Q: The target is the HTH IS408-type domain-containing protein from Hyphomicrobiales. The binder is an antibody Fv, with HC for its heavy chain and LC for its light chain, each numbered sequentially along the sequence shown.

Target: MPKRKQARRTTVKDIRTILRLTHEYKLSLRDVSLRLNLSKSTVATYLYRAREAGLGWPLDAQHDDDGVLRKLLFQRAGRPPQG

Starting binder, HC then LC: VH: QVQLQQPGAELVRPGASVKLSCKASGYEFDDYLINWFKQRPDQGLEWIGRIFPLLLATHYNQKFKDKAILTVDRSSSTAYMQLSSLTSEDSAVYYCTRSDVSISELDIQRYWGQGTSVTVSS VL: DVVMTQTPLSLPVSLGDQASISCRSSQTVLSSSGDTWLHWYLQKPGQSPKLLIYKVSNRESGVPDRFSGSGSGTDFTLKISRVEAEDLGVYFCSQTLQLPLTFGGGTKLEIK

A model of the two together, with the target as the first chain:
């Protein structure tokens, strides 16, 4: 496994899985991190962003959409990701 | 068991600064938020701010933005709050708490330190 | 800021009485997911606050069933069905939907 490549990019599918594992399955940051092969900091970043965006769990119908989640959780100062 | 240890009292002079400590044990310090609260007998509880040690992310109540600085020392599992330019208005009990980052918990305060009584006296 | 208003400020009771404490928020604390982020704490003399009820009506582990919470919209109530000596102290409501986190001014439950 080449360590010098950039870290695995987080997808909207990963974000949805982070939210489910944390809130539905009650997994710790460590357990989510290990299960998804993402750093604890990456998992924590998206949990924190979800909190700042005012998301709840389970996601209501308006937020249970990959395009909506991408806009809310990938949105920073700068260019949005290509959909 | 989760514990948050705070010194019982601090006596300080007006105009000085004080750095209050909150030593955590019984859990993974980095993975949870630390909040700080001020309590005066006739003013109730006021939220000062919070810090997320894993991300070094802070959020301050605007009322305290020029009064308080929140930091952590992850190697000693200790959170700090520095209060500056102390006046008699700063005499209060100060609590640290632990809360979860989970959106199903939204800063429900389950774990409290015992509080530090700060007295500002000339 | 969400202002939390508690009444009464002082509530004298006899042991065994029912007690009822009111909390009103200046705006809704209902999130889009359907949770209402209103909580109750008890602070006994010389102690830190202790969580009693979270999200309106959920008792924290170890809290006796004589404590119950209710309410909706902006009006919330904490009830104690039979006050015991260990229940004396100051009760606070709190909201955590919006920052800054805010508390009611407190209700002191005390013996007549």
């Amino acid at each position: 496994m080449p360590k010098r490549k950039q870290a695995r990019r987080t997808t909207v599918k990963d974000i949805r899985t982070i939210l489910r594992l944390t809130h539905e399955y009650k997994l710790s940051l460590r357990d989510v991190s290990l299960r998804l092969n993402l750093s604890k900091s990456t998992v924590a970043t998206y949990l924190y962003r979800a909190r700042e965006a005012g998301l709840g769990w389970p996601l209501d119908a308006q937020h249970d959409d990959d395009g909506v989640l991408r806009k809310l959780l990938f949105q920073r100062a700068g260019r949005p990701p290509q959909g | 068991q989760v514990q948050l240890q705070q010194p019982g009292a601090e006596l300080v002079r007006p105009g000085a600064s004080v750095k209050l400590s909150c030593k955590a044990s019984g859990y993974e310090f980095d993975d949870y938020l630390i909040n700080w609260f001020k309590q005066r007998p006739d003013q109730g509880l006021e939220w000062i701010g919070r810090i997320f040690p894993l991300l070094l992310a802070t959020h301050y109540n605007q009322k305290f933005k020029d009064k308080a600085i929140l930091t952590v020392d992850r190697s000693s599992s200790t959170a700090y709050m520095q209060l500056s330019s102390l006046t008699s208005e700063d005499s209060a009990v100060y609590y640290c708490t632990r809360s979860d980052v989970s959106i199903s918990e939204l800063d429900i305060q389950r774990y409290w330190g015992q509080g530090t009584s700060v007295t500002v006296s000339s | 800021d969400v202002v939390m208003t508690q009444t009464p400020l002082s509530l004298p009771v006899s042991l065994g009485d029912q007690a009822s404490i009111s909390c009103r928020s200046s705006q809704t604390v209902l999130s889009s997911s359907g949770d209402t982020w209103l909580h109750w704490y008890l602070q006994k003399p010389g102690q830190s606050p202790k969580l009693l009820i979270y999200k309106v009506s959920n008792r924290e582990s170890g809290v006796p069933d004589r404590f119950s919470g209710s309410g909706s919209g902006t009006d919330f109530t904490l009830k104690i069905s039979r006050v015991e000596a260990e229940d004396l102290g100051v009760y606070f409501c709190s909201q955590t939907l919006q920052l800054p986190l805010t508390f009611g001014g407190g209700t002191k439950l005390e013996i007549k």

All structures and outcomes discussed here are a prediction model's view of the interface; none is a lab measurement. The first variant makes three HC replacements: Leu54Thr in CDR-H2, and Leu106Tyr and Asp107Tyr in CDR-H3. How do they change binding to the target?

A: They are predicted to erode it severely, so the starting design stays the parent. There, HC Leu54 packs on target Lys40, HC Leu106 packs on target Arg51, and HC Asp107 forms a salt bridge with Arg51. The model reaches no reliable pose for the variant, so its new contacts can't be read. One likely factor is that Tyr107 has no negative charge to offer Arg51.

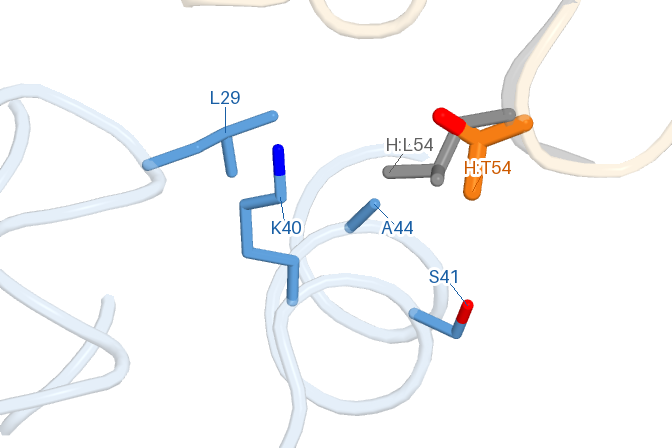
HC Leu54Thr near target Leu29, Lys40, Ser41 and Ala44, with the old side chain gray, the new one orange and the target blue, the variant laid onto the parent's pose. In every panel, a dashed line is a polar contact in that particular model; the text goes by what most predictions agree on, which may be fewer bonds.

Q: The next variant combines HC Glu28Asp in CDR-H1, HC Asp100Glu in CDR-H3 and LC Ser33Asn in CDR-L1. Do these tend to improve or spoil binding?

A: They seem to do neither, by prediction, and the parent is unchanged. HC Glu28 has only a marginal contact with target Lys40, while Asp28 forms a salt bridge with it. HC Glu100 keeps the backbone hydrogen bond that Asp100 makes to target Arg51. LC Asn33 still packs on target Gly56, and its side chain adds a hydrogen bond to the backbone of Trp57. Elsewhere, HC Val101 loses its packing on target Tyr48, which may offset some of the gains.

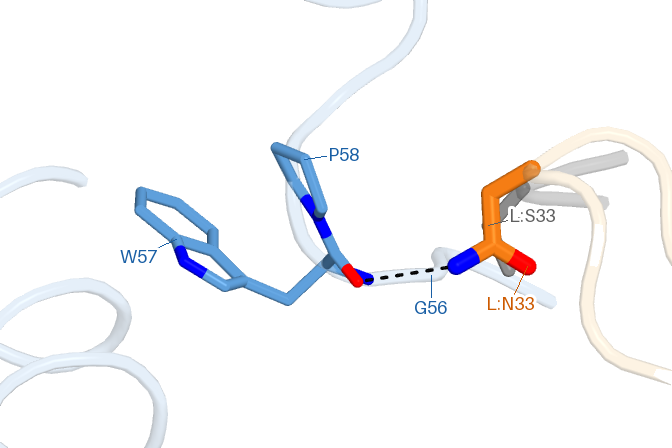
LC Ser33Asn beside target Gly56, Trp57 and Pro58.

Q: Now HC Glu28Asp returns, with HC Asp31Tyr in CDR-H1 and HC Thr58Ile in CDR-H2. Is this variant an improvement?

A: Yes, a predicted improvement, and all three replacements carry forward into the new parent. HC Asp31 packs on target Leu29 and pairs with Lys40. Tyr31 gives up that charge pair but packs on Leu29, Lys40, Ser41 and Ala44, with a hydrogen bond to Ser41, while Asp28 now forms the salt bridge with Lys40. Residue 58 has no steady target contact before or after. The larger aromatic side chain at 31 probably suits this helical surface, although the three replacements are not tested separately.

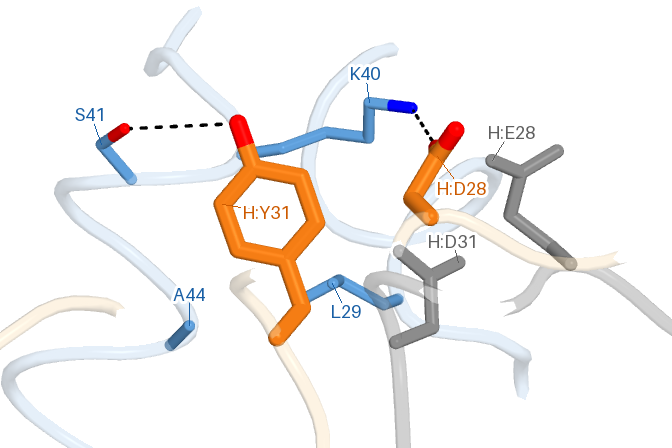
HC Asp31Tyr and Glu28Asp near target Leu29, Lys40, Ser41 and Ala44.

Q: On that parent, consider HC Tyr31Ser in CDR-H1, Arg50His in CDR-H2 and Ser104Phe in CDR-H3. How do they change binding?

A: The prediction is that they erode it heavily, so the parent stays. HC Ser31 keeps only faint contact with target Leu29 and Lys40. HC Arg50 has a salt bridge with target Glu52; His50 instead hydrogen-bonds to Tyr48. HC Ser104 packs on target His23, whereas Phe104 spreads over Leu19, His23, Leu47, Ala50, Arg51 and Gly56. The binder also shifts, and HC Asp100 loses its backbone bond to Arg51. Phe104's added contacts do not compensate, perhaps because serine is too small to replace Tyr31.

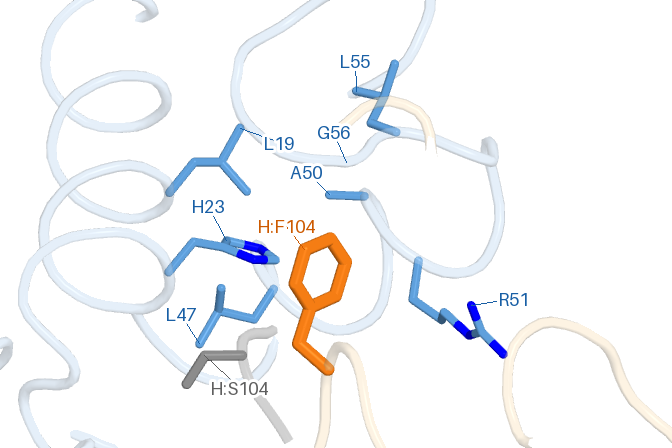
HC Ser104Phe among target Leu19, His23, Leu47, Ala50, Arg51, Leu55 and Gly56, with the old binder laid onto the new pose.

Q: What about HC Ala57Asp in CDR-H2, HC Arg110Tyr in CDR-H3 and LC Ser31Asp in CDR-L1? Do they tend to improve or spoil binding?

A: Neither, as far as the model can tell, and the parent is kept. HC Ala57 packs on target Tyr48. Asp57 keeps that packing and adds a hydrogen bond to Tyr48, but it also lies close to the like-charged Glu52, so benefit and cost may cancel. HC residue 110 and LC residue 31 have no steady target contact in either version.

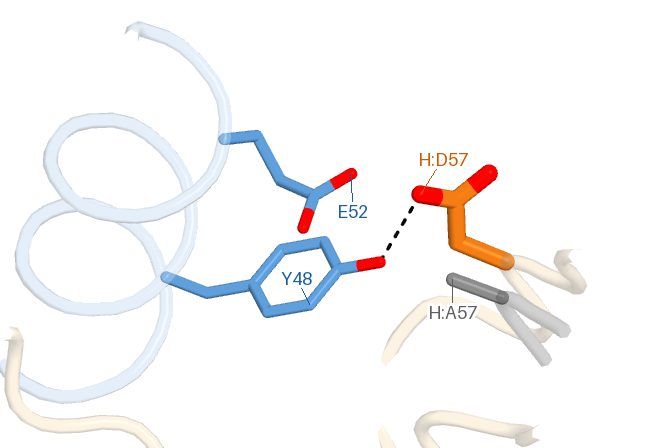
HC Ala57Asp beside target Tyr48 and Glu52.

Q: Three CDR-H3 replacements come next, all in HC: Val101Glu, Ser102Tyr and Asp107Pro. Does this variant represent an improvement?

A: No, a predicted regression, and the parent remains. HC Val101 packs on target Leu47 and Tyr48 and makes a backbone hydrogen bond to Arg51; Glu101 has no steady contact. HC Ser102 has only slight contact with the target, while Tyr102 packs on Leu29 and Leu47. HC Pro107 packs on Arg51 but cannot form Asp107's salt bridge. The pose shifts as well, and Tyr31 loses its bond to Ser41. A charged side chain at 101 is probably a poor match for greasy Leu47.

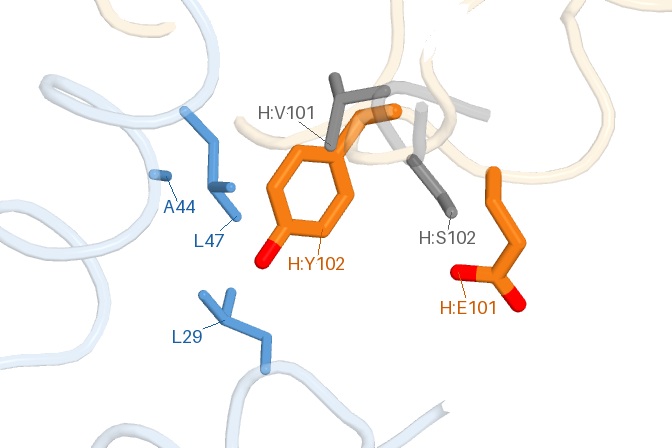
HC Ser102Tyr and Val101Glu near target Leu29, Ala44 and Leu47, with the old binder laid onto the new pose.

Q: Next are HC Leu54Tyr and His59Glu in CDR-H2, with HC Ile103Val in CDR-H3. How do they change binding?

A: They are expected to erode it strongly, leaving the parent in place. HC Tyr54 still packs on target Ser41, as Leu54 does. HC His59 packs on and hydrogen-bonds to target Glu52, but Glu59 brings a second negative charge near it, a likely source of repulsion. HC Val103 keeps its contacts with Ala50 and Arg51 and swaps Gly56 for Leu19 and Leu55. Tyr31's hydrogen bond to Ser41 is also gone.

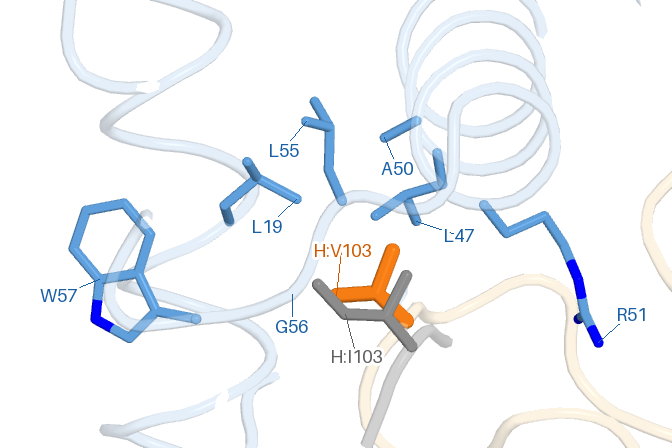
HC Ile103Val among target Leu19, Leu47, Ala50, Arg51, Leu55, Gly56 and Trp57.

Q: The following variant has HC Tyr31Trp in CDR-H1, Leu55Phe in CDR-H2 and Ile103Tyr in CDR-H3. Do they tend to improve or spoil binding?

A: They tend to spoil it, by a wide predicted margin, so the parent holds. In the parent, HC Tyr31 covers target Leu29, Lys40, Ser41 and Ala44, Leu55 packs on Thr45 and Tyr48, and Ile103 packs on Ala50, Arg51 and Gly56. The variant's pose is too uncertain to show what replaces these contacts. All three new side chains are larger, so crowding is a plausible cause.

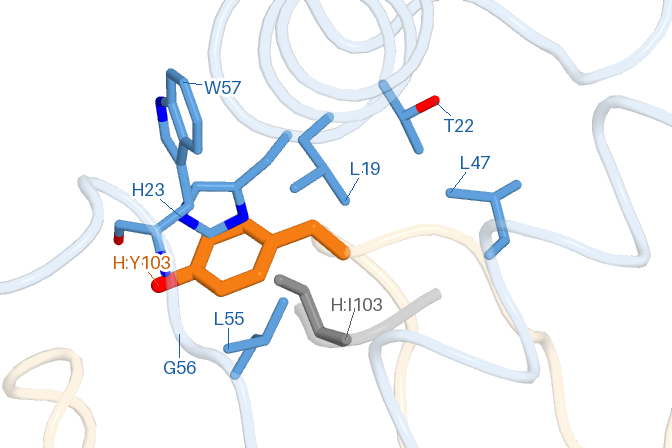
HC Ile103Tyr near target Leu19, Thr22, His23, Leu47, Leu55, Gly56 and Trp57, with the variant laid onto the parent's pose.

Q: Now take HC Tyr31Met in CDR-H1 with HC Ser102Gly and Ser104Gly in CDR-H3. Is this an improvement?

A: No, a large regression by prediction, and the parent stands. HC Met31 still packs on target Lys40 and Ser41, but loses Leu29, Ala44 and the hydrogen bond to Ser41. HC Gly102 gains a backbone hydrogen bond to Arg51, while Gly104 loses Ser104's packing on His23. Methionine has neither an aromatic ring nor a hydroxyl, which may explain the weaker hold at 31.

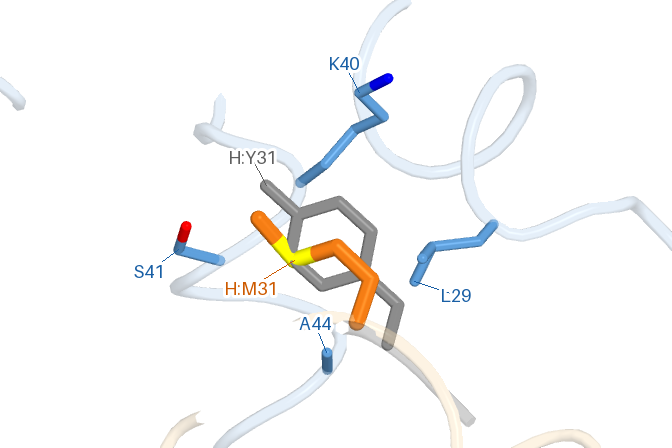
HC Tyr31Met near target Leu29, Lys40, Ser41 and Ala44.

Q: Next come HC Arg50Lys and Leu55Arg in CDR-H2 and LC Ser33Gly in CDR-L1. How do they affect binding?

A: They are predicted to erode it badly, and the parent is retained. HC Arg50 forms a salt bridge with target Glu52 despite lying near the like-charged Arg51. HC Leu55 packs on Thr45 and Tyr48, and LC Ser33 packs on Gly56. No dependable pose emerges for the variant. Placing a positive charge at 55, where a greasy side chain packs, is a likely problem.

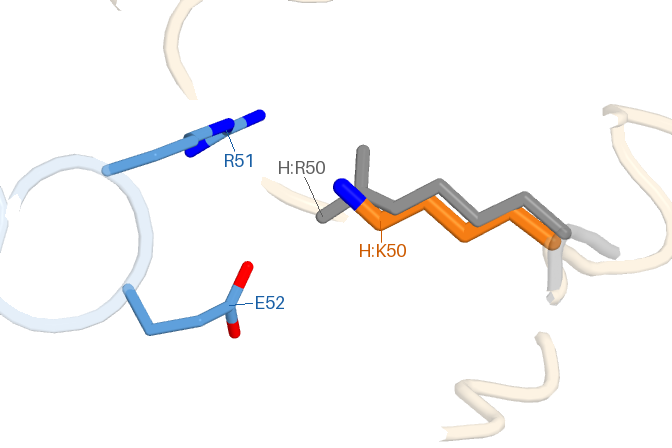
HC Arg50Lys beside target Arg51 and Glu52.

Q: Consider HC Ala57Pro and Ile58Thr in CDR-H2, with LC Ser31Asp in CDR-L1. Do they tend to improve or spoil binding?

A: They tend to spoil it, the model predicts, so the parent is unchanged. HC Pro57 still packs on target Tyr48, and HC residue 58 and LC residue 31 still have no steady target contact. Elsewhere, HC Tyr31 loses its hydrogen bond to Ser41 and Ile103 loses Ala50. The contacts at the replaced positions do not explain the result.

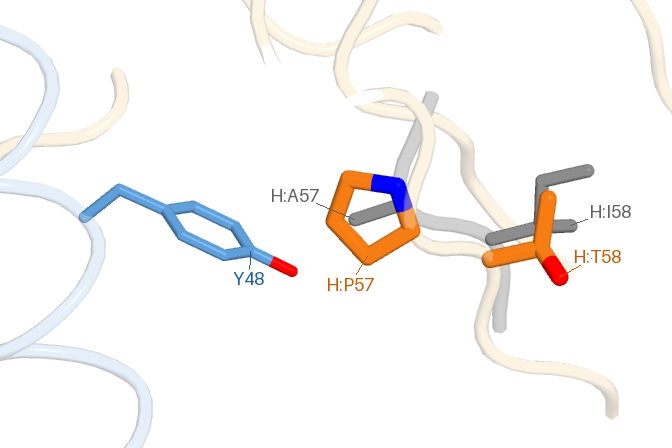
HC Ala57Pro and Ile58Thr near target Tyr48.

Q: The next variant has HC Asp28Tyr and Leu33Phe in CDR-H1 and HC Asp107Thr in CDR-H3. Does it represent an improvement?

A: No, a large predicted regression, and the parent stays. HC Asp28 pairs with target Lys40, Asp107 pairs with Arg51, and Leu33 packs on Tyr48. The model cannot place the variant with confidence. Two acids facing positive target residues are lost at once, which probably hurts, though Phe33 could contribute too.

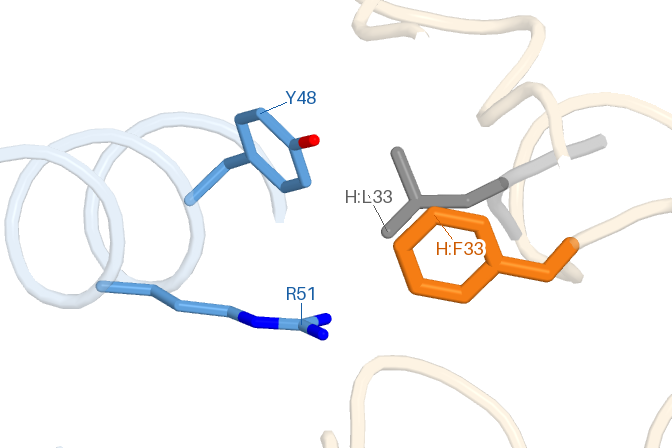
HC Leu33Phe near target Tyr48 and Arg51.

Q: What do HC Tyr31Phe in CDR-H1, Leu54Phe in CDR-H2 and Ser104Ala in CDR-H3 do to binding?

A: They are predicted to erode it, so the parent is kept. HC Phe31 packs on the same four target residues as Tyr31, but has no hydroxyl to hydrogen-bond with Ser41. That missing polar contact may matter. HC Phe54 still packs on Ser41 and Ala104 still packs on His23. HC Ser102 and Ile103 even gain hydrogen bonds to His23, without rescuing the prediction.

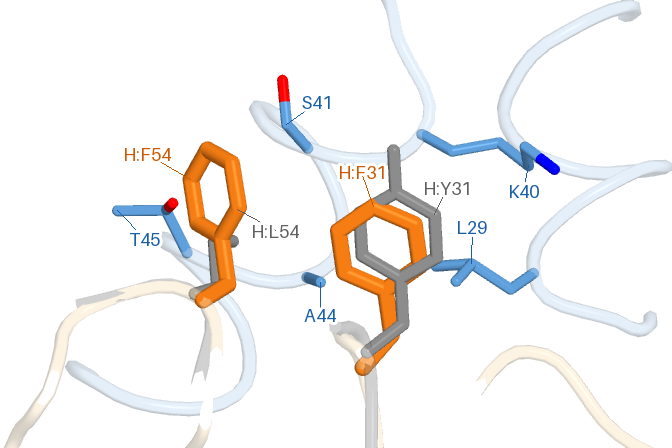
HC Tyr31Phe and Leu54Phe near target Leu29, Lys40, Ser41, Ala44 and Thr45.

Q: Now HC Ala57Asp returns, alongside HC Leu56Gly in CDR-H2 and HC Leu106Gly in CDR-H3. Do these tend to improve or spoil binding?

A: They tend to improve it, by prediction, and all three join the parent. HC Asp57 again packs on and hydrogen-bonds to target Tyr48, close to Glu52. HC residue 56 has no steady contact either way. HC Leu106 packs on Arg51, whereas Gly106 makes a backbone hydrogen bond to it, perhaps because the small residue allows a closer approach. Asp57 brought no gain in its earlier company, so Gly56 or Gly106 may matter more, but nothing separates them.

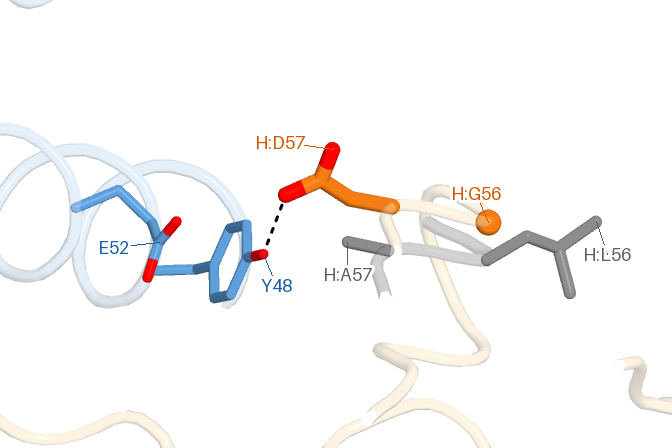
HC Ala57Asp and Leu56Gly near target Tyr48 and Glu52.

Q: On this new parent, take HC Leu54Ile in CDR-H2, LC Ser33Thr in CDR-L1 and LC Leu99Glu in CDR-L3. Is it an improvement?

A: No, a predicted regression, and the parent remains. HC Ile54 still packs on target Ser41, LC Thr33 packs on Gly56, and LC residue 99 has no steady contact before or after. The losses lie elsewhere: HC Tyr31's hydrogen bond to Ser41, Ser102's packing on His23 and Gly106's backbone bond to Arg51. Why these replacements would disturb them is unclear.

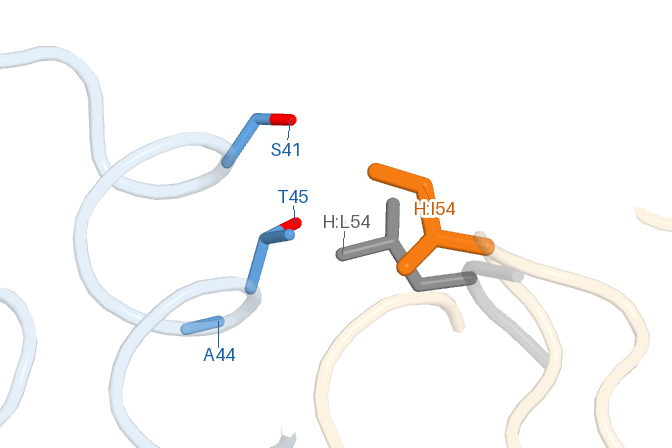
HC Leu54Ile near target Ser41, Ala44 and Thr45.

Q: The next set is HC Leu54Phe and Asp57Glu in CDR-H2 with LC Ser33Lys in CDR-L1. How do they change binding?

A: The model expects them to erode it, so the parent stays. HC Phe54 keeps its packing on target Ser41. HC Glu57 keeps both Tyr48 contacts and adds salt bridges with Arg49 and Arg76, while LC Lys33 packs on Gly56, Trp57 and Pro58 and pairs with Asp60. Against that, HC Tyr31 loses its bond to Ser41, and Ser102 and Ile103 lose contacts with His23. The added contacts would suggest a better result, so the contacts alone don't account for this one.

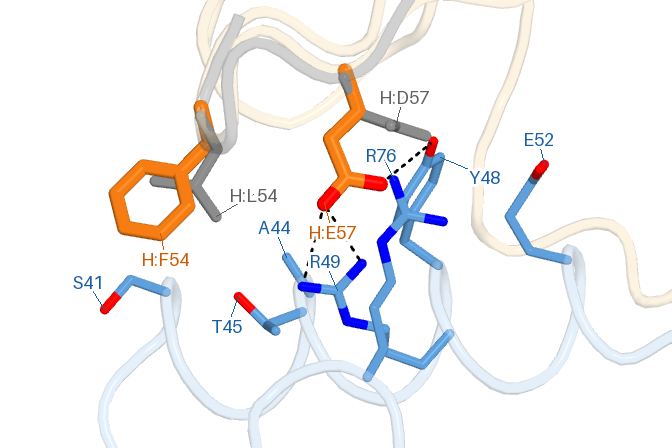
HC Asp57Glu and Leu54Phe near target Ser41, Ala44, Thr45, Tyr48, Arg49, Glu52 and Arg76.

Q: And HC Asp28Glu in CDR-H1, Leu55Phe in CDR-H2 and Asp100Ile in CDR-H3? Do they tend to improve or spoil binding?

A: They tend to spoil it, by a large predicted margin, and the parent is kept. HC Glu28 preserves the salt bridge with target Lys40, and Phe55 packs on Thr45 as well as Tyr48. HC Ile100, however, loses Asp100's backbone hydrogen bond to Arg51, and Tyr31 loses its bond to Ser41. A greasy residue at 100 probably suits the surroundings of charged Arg51 poorly.

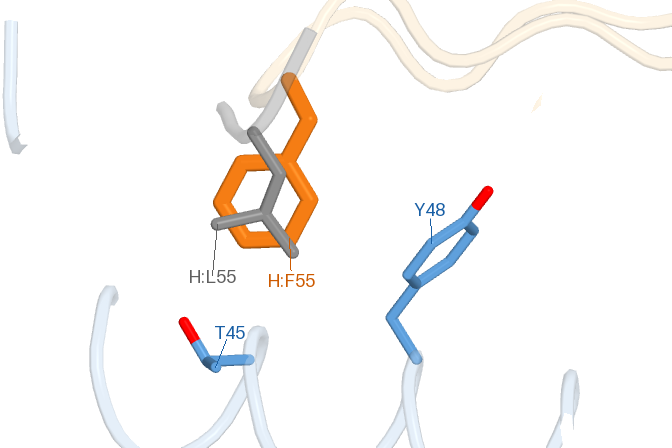
HC Leu55Phe beside target Thr45 and Tyr48.

Q: Which design is best overall, and what separates it from the start?

A: It is the current parent, with HC Glu28Asp, Asp31Tyr, Leu56Gly, Ala57Asp, Thr58Ile and Leu106Gly. It is predicted to bind far better than the starting design, and its modelled interface is confident.

Best design, HC then LC: VH: QVQLQQPGAELVRPGASVKLSCKASGYDFDYYLINWFKQRPDQGLEWIGRIFPLLGDIHYNQKFKDKAILTVDRSSSTAYMQLSSLTSEDSAVYYCTRSDVSISEGDIQRYWGQGTSVTVSS VL: DVVMTQTPLSLPVSLGDQASISCRSSQTVLSSSGDTWLHWYLQKPGQSPKLLIYKVSNRESGVPDRFSGSGSGTDFTLKISRVEAEDLGVYFCSQTLQLPLTFGGGTKLEIK

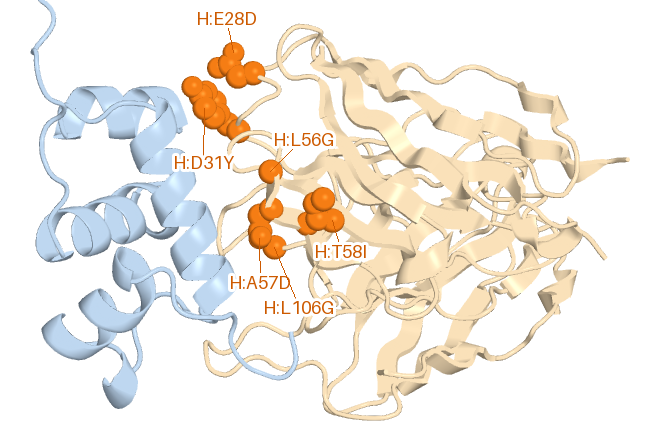
The whole final complex, with the target pale blue, the binder pale orange and the side chains that differ from the start shown as orange spheres.

Q: So what does this target want from a binder?

A: The predictions favor a heavy chain that does most of the work. At HC 31 they favor tyrosine, whose ring covers target Leu29, Lys40, Ser41 and Ala44 and whose hydroxyl can reach Ser41; serine, methionine, phenylalanine and tryptophan all appear in losing variants. Acids suit the positive residues: Asp28 for Lys40 and Asp107 for Arg51, where tyrosine, proline and threonine all fare worse. At HC 100, aspartate or glutamate keeps the backbone bond to Arg51, and isoleucine does not.

In CDR-H2, the safest course is to keep Leu54 and Leu55 against the helix, and Arg50 and His59 beside Glu52. Asp57 is accepted, with its own benefit unproven. In CDR-H3, Val101 and Ile103 are best left greasy and unchanged in size, Ser102 and Ser104 left alone, and glycine favored at 106. On the light chain, Ser33 tolerates asparagine, but no replacement there brings a predicted gain.

What to avoid is a negative charge at 59, a charged side chain at 55 or 101, and extra bulk at 55 or 103. Added contacts are no guarantee of a better prediction. Most of these lessons come from replacements made together, so they are leanings rather than rules.